# A nanobody against the helical face of a HEAT repeat protein

The binder covers a face built from neighbouring helices of a HEAT repeat domain-containing protein from Planctomycetia, where leucine-rich patches lie beside exposed acidic side chains. The structures and binding effects described here all come from computation, not experiment.

Target: MNADSQKFISELPNLLRLLAVPTTTHTAPELWNRIDAFGWEECYPVLLGALESNDSDVKQLVLSVICYAADTHGNEFVQPFESVVLALLEDEDRLVRMSAVLAVESLRAFEPEFVAALRFIVGYDEPILASQALITLLELDIDRSVILELAPLFRK

Starting nanobody: QVKLQESGGGLVQPGESLTLSCAVSVRISSTWVMGWYRQAPGKQREMVASIGSDGSTNYLDSVKGRFTVSRDNTKNTVKLQMNSLKPEDTAIYYCNALRVLLGLSYDYWGQGTQVTVSS

Co-folded model of the target and the binder:
């Protein structure tokens, strides 16, 4: 690893904080391209640390990069983030929870624990999050019987 | 891998019609807004038409009544019907797919297709 590579890793936490506000439609793609060109495995500990931090804006940025990577390159490059995304469905910040719900769709994460977390959001979270969680369950092609169980909890 | 491929451009006479098509490589869902943009030489790229997953549309004022955008989510295609074409419509036309996330968005662009309306 040369000096420029060591500098990128050491500066990545600050770069994430700087890019999280303000963002554009280019922010996540450009950040992903730099992470991918450098080697996402080398960046993984920094990205995971950001998702486990108290910085809601940085969490949202990293979740959007994960969504972009999954949409662009498929799930295998971002599969290691599935467990932290599951935890973020219970984050205290509503915007982080919403970003996590959208990340479940991009990751195609339909394991039972994800389905259960989404069902809880449908039943007990804010209307906007509940609506998106239901849409995400539908996009994951979840069994019709699961959807019918949720219907009494979801009011139009 | 999201890829957008435009087709249907070409050279036409004023008053004629063209249909542009955009093939999208992945399923476009409720969080995607599809659109058409154009860029004439020496000018900035401008939005021509957009269409949300619910079918809601927006148009540049100068093309209202002449252009119609539509999407077919089962075929993963977006179309722009361009009627009554004018020399001022000459531009490279780009398909855009915008994924709308709360707080942060990102988009994808096609490579563009040339539409030339002879003067």

Residues are numbered sequentially along each chain, not by an antibody scheme. At the outset, CDR3 lies across the target's L61, S64, Y68, D71 and L102, while CDR1 reaches E105. Each mutant is compared with the parent sequence, the best design up to that point.

## The acidic centre and its flanks

The first mutant is R99→V + S105→R. Binder R99 forms salt bridges with the target's D71 and E105 and hydrogen bonds to its S106 and L102 backbone; binder S105 only grazes target T24 and T25. Predicted binding is reduced, and no reliable pose emerges. Losing the positive charge between the acids is a plausible cause, though the new arginine may contribute.

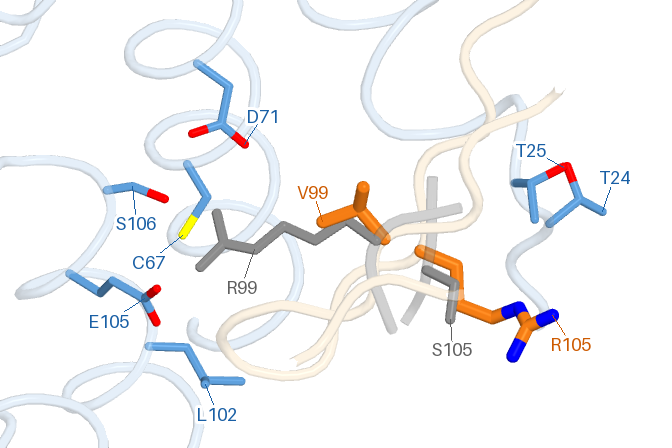
R99→V + S105→R laid onto the parent's pose near target D71, E105 and T25, with old side chains gray, new ones orange and target residues blue. Only one of the repeated predictions is pictured each time, with dashes for its possible hydrogen bonds; some don't hold up in repeat predictions, and the text doesn't count them.

S30→Y + Y108→M changes both CDR1 and CDR3. Binder S30 brushes the target's Q132 and I135, while Y108 rests on target Y68 and hydrogen bonds to T72. The predicted effect is strongly positive, and this becomes the parent sequence. Y30 lies against target I135 and E139, with a backbone hydrogen bond to E139, and M108 contacts target D71. Binder Y106 also gains hydrogen bonds to the target backbone at C67 and Y68. Broader CDR1 contact or a better seated CDR3 could explain the gain.

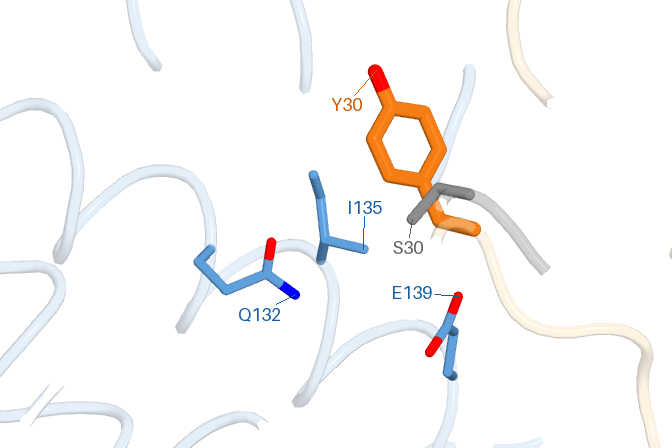
S30→Y beside target Q132, I135 and E139.

In L104→Y + Y106→F, the leucine being replaced touches the target's A28, L61 and S64. The tyrosine contacts target P29, C67, Y68 and D71, hydrogen bonding to D71 and the C67 and Y68 backbone. This pair is predicted to weaken binding greatly, and the model finds no dependable pose. Phenylalanine lacks the hydroxyl for those bonds, and a ring at 104 may crowd its site.

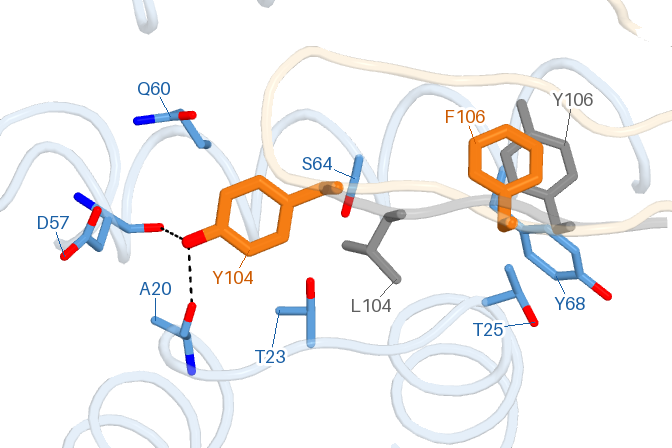
L104→Y + Y106→F with target residues including D57, S64 and Y68.

## The CDR3 tip and the CDR1 edge

G103→R adds a side chain where the binder has no lasting target contact. Predicted binding is improved, and the mutation is carried forward. R103 forms a salt bridge with target D57, hydrogen bonds to Q60 and the A20 backbone, and leans on L61. Its length and charge appear to suit a previously unused acidic patch.

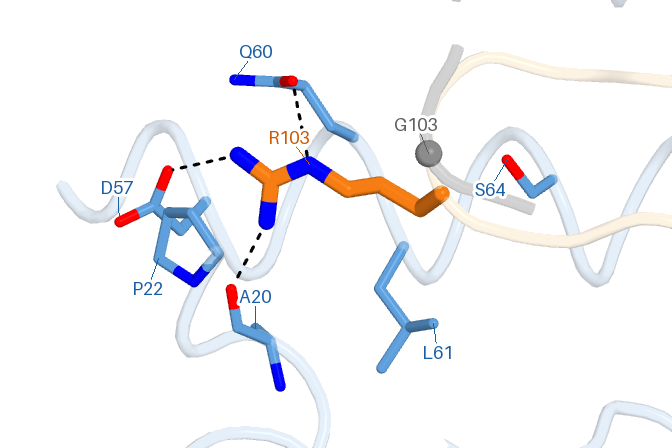
G103→R among target A20, D57, Q60 and L61.

S29→A + Y30→E alters CDR1, where S29 hydrogen bonds to the target's E105 and E139, and Y30 contacts target I135 and E139. Predicted binding is essentially unchanged, so the parent sequence stays. A29 only skims the glutamates, while E30 keeps contact with I135. Neither the serine hydroxyl nor the aromatic ring seems essential here.

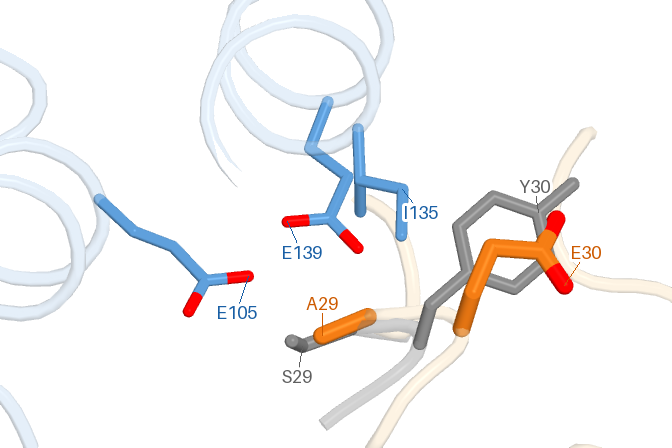
S29→A + Y30→E near target E105, I135 and E139.

The mutant V26→W + L104→N replaces a valine that hardly reaches target R108 and a leucine nestled against target A28, W32, L61 and S64. The predicted effect is strongly negative. W26 finds no stable contact. N104 hydrogen bonds to target T27 and S64 but gives up A28, W32 and L61. Asparagine may be too short to fill the site, although the tryptophan could also be responsible.

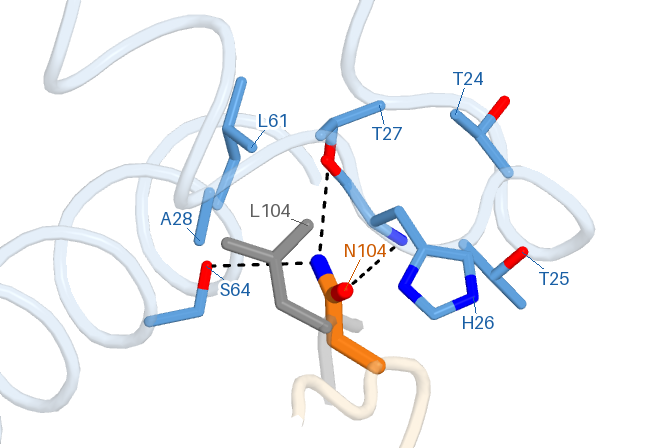
L104→N beside target T27, A28, L61 and S64.

## CDR3 along the central helices

Y106→N acts alone on the tyrosine that contacts the target's W32, C67, Y68 and D71 and hydrogen bonds to the latter three. Predicted binding is sharply reduced. N106 touches only Y68, and binder L104 loses target L61. A small polar group evidently cannot replace a ring that both covers the helix and holds a hydroxyl within bonding reach.

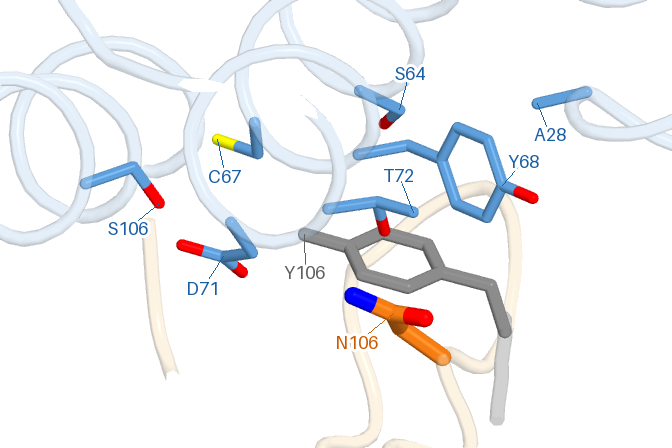
Y106→N near target C67, Y68 and D71.

R103→N + L104→I changes the arginine that engages target A20, D57, Q60 and L61, and the leucine against target A28, W32, L61 and S64. The combination is predicted to weaken binding. N103 merely brushes target P22 and T23, and I104 retains only S64. The lost salt bridge and a poorer fit of the branched isoleucine may both matter.

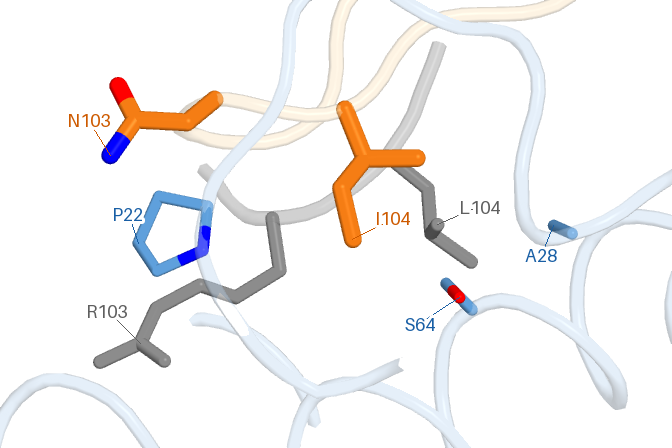
R103→N + L104→I near target P22, A28 and S64, with the parent laid onto the mutant's pose.

Both positions in R99→Y + Y106→F bond to target D71: R99 also pairs with target E105, and Y106 also bonds to the target's C67 and Y68 backbone. The predicted effect is negative and large, with no trustworthy pose. Removing the charge and the hydroxyl together probably dismantles the polar network around D71, but their shares cannot be separated.

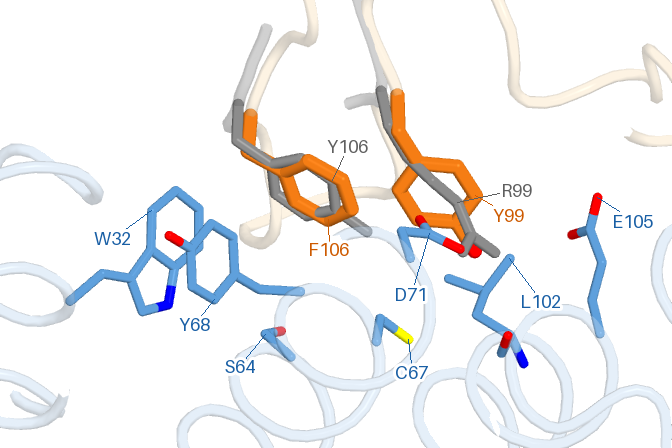
R99→Y + Y106→F laid onto the parent's pose around target C67, Y68, D71 and E105.

R103→E reverses the charge of the residue paired with target D57 and hydrogen bonded to target Q60 and A20. Predicted binding is reduced. E103 makes only a glancing contact with target T23, while binder L104 loses target L61 and binder Y106 loses its packing against target D71. Glutamate would be repelled by D57, supporting the view that arginine helps through its charge and reach.

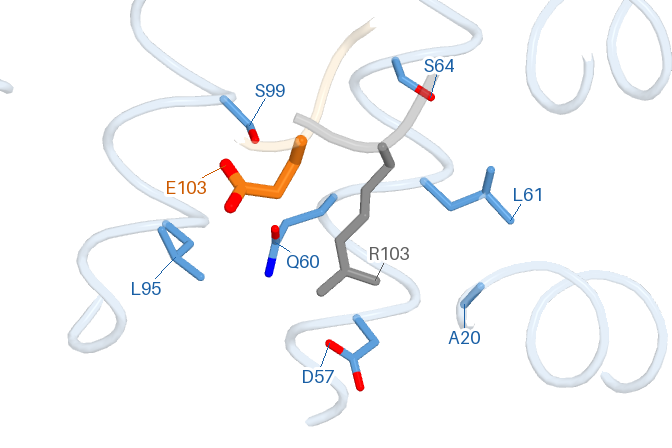
R103→E with target A20, D57, Q60 and L61.

In L102→Y + Y106→W, binder L102 starts on the target's hydrophobic L95 and M98, and Y106 in its network around target C67, Y68 and D71. The predicted effect is negative. Y102 moves to target D57, Q60 and L61, hydrogen bonding to D57 and the A20 backbone, while binder R103 loses its salt bridge. W106 contacts target A28, C67 and Y68 without the tyrosine's hydrogen bonds. The rearranged tip seems to trade existing contacts for new ones at a net cost.

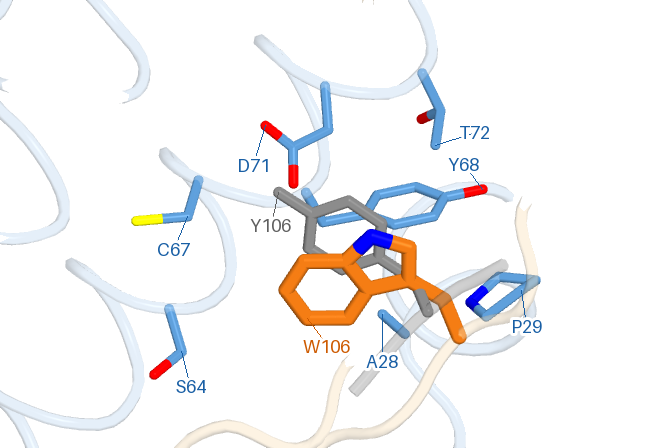
Y106→W beside target A28, C67, Y68 and D71.

## The two ends of the footprint

R27→L + L104→Q changes an arginine that touches target E139 and forms a salt bridge with D141, and the leucine on target A28, W32, L61 and S64. This mutant is predicted to strengthen binding and becomes the parent sequence. L27 contacts target E139, I142 and D143, with a backbone hydrogen bond to D143. Q104 lies along target T25, T27, A28 and S64, bonding to the T27 and A28 backbone. Being longer than asparagine, glutamine may combine packing with hydrogen bonding more easily, but either mutation could account for the gain.

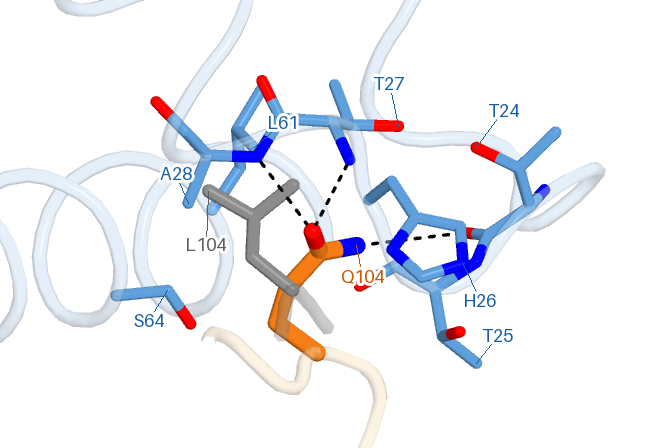
L104→Q beside target T25, T27, A28 and S64.

R99→F + L102→V replaces the arginine bridging target D71 and E105 and shortens the leucine on target L95 and M98. Predicted binding is greatly reduced, and no convincing pose is found. Every replacement of R99 so far has lost the pose, which suggests an anchoring role, although each came with another mutation.

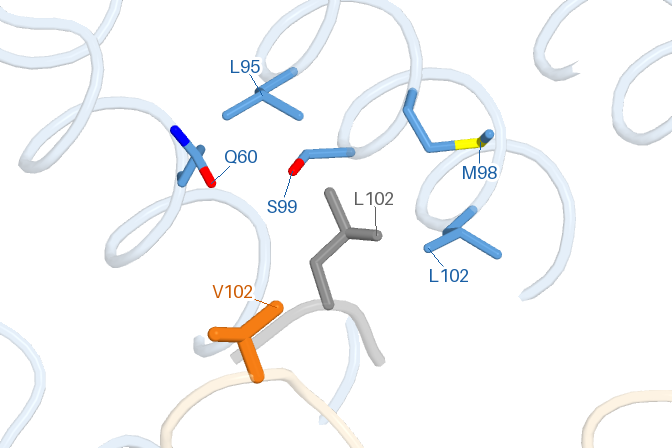
L102→V laid onto the parent's pose near target L95, M98 and L102.

S29→L + S105→A alters two binder serines: S29 hydrogen bonds to target E105, and S105 shares a backbone hydrogen bond with target T25. The predicted effect is strongly negative, leaving the pose unresolved. The contacts do not readily explain this, since alanine keeps its backbone and an earlier mutant tolerated A29. Leucine may simply be too bulky at 29.

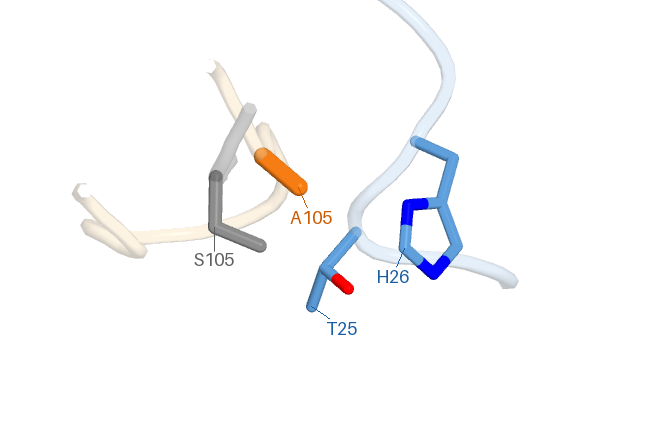
S105→A laid onto the parent's pose beside target T25 and H26.

With Q104→Y + Y106→L, the mutations fall on the glutamine bonded to the target's T27 and A28 backbone and the tyrosine bonded to target C67, Y68 and D71. They are predicted to weaken binding substantially. Y104 touches target L61 and S64, L106 touches only Y68, and neither hydrogen bonds to the target. Binder L27 also loses target I142 and D143, hinting that the disturbance spreads to CDR1.

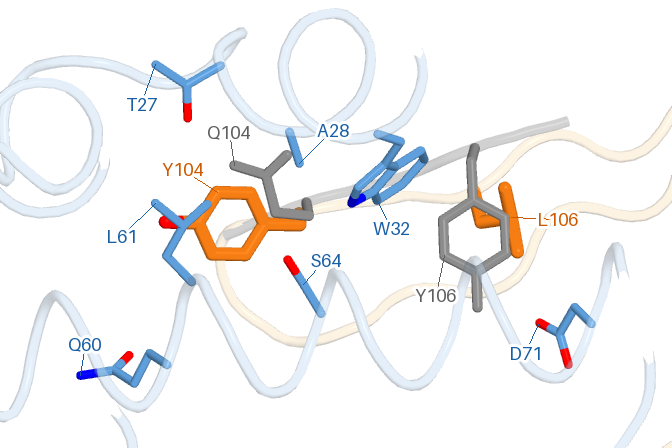
Q104→Y + Y106→L among target T27, A28, L61, S64 and D71.

L27→R + I28→L + Y30→N reworks CDR1. L27 contacts target E139, I142 and D143, I28 has no persistent contact, and Y30 rests on target I135 with a backbone bond to E139. Predicted binding is improved, and the mutant is kept. R27 contacts target L140 and D141 and makes a backbone bond to R108, despite lying near the like-charged R144. L28 touches the target only lightly, while N30 hydrogen bonds to target Q132 and keeps I135. Binder S29 and W32 gain hydrogen bonds to target E105, and W32 meets target D71, so the benefit may come from resettling the whole loop.

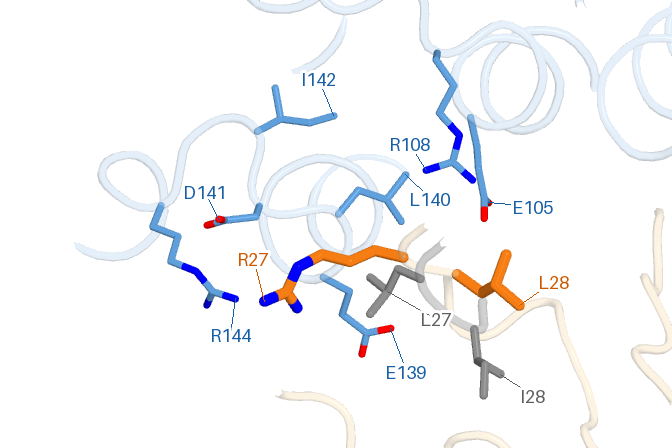
L27→R + I28→L near target R108, L140, D141 and R144.

## The resulting interface

That mutant is the best design overall, with a confidently modelled interface and much better predicted binding than the start. It carries I28→L + S30→N + G103→R + L104→Q + Y108→M, with position 27 back to arginine.

Final nanobody: QVKLQESGGGLVQPGESLTLSCAVSVRLSNTWVMGWYRQAPGKQREMVASIGSDGSTNYLDSVKGRFTVSRDNTKNTVKLQMNSLKPEDTAIYYCNALRVLLRQSYDMWGQGTQVTVSS

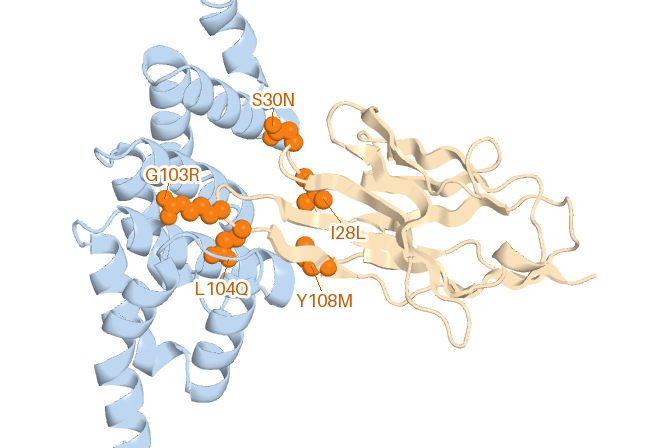
The final complex, with the target pale blue, the binder pale orange and side chains that differ from the start as orange spheres.

## What this target wants

The predictions favor a CDR3 that matches the target's acids. Binder R99 sits between target D71 and E105, and R103 reaches target D57. Position 106 favors tyrosine, whose ring and hydroxyl engage target C67, Y68 and D71. Single mutations support the roles of 103 and 106; the case for 99 rests on combinations.

Around these, the favored binder has leucines at 101 and 102 on the hydrophobic surface formed by the target's M98, L95 and L102, and a long, flexible side chain at 104, glutamine or leucine, against target A28 and S64. CDR1 is more permissive: position 30 accepts varied residues on target I135, and 27 accepts arginine or leucine.

The predictions argue against removing R99, replacing Y106 or putting an acid at 103. Rings at 102 or 104, asparagine or isoleucine at 104, and a bulky residue at 29 also look unfavorable, though each was tested only alongside another mutation.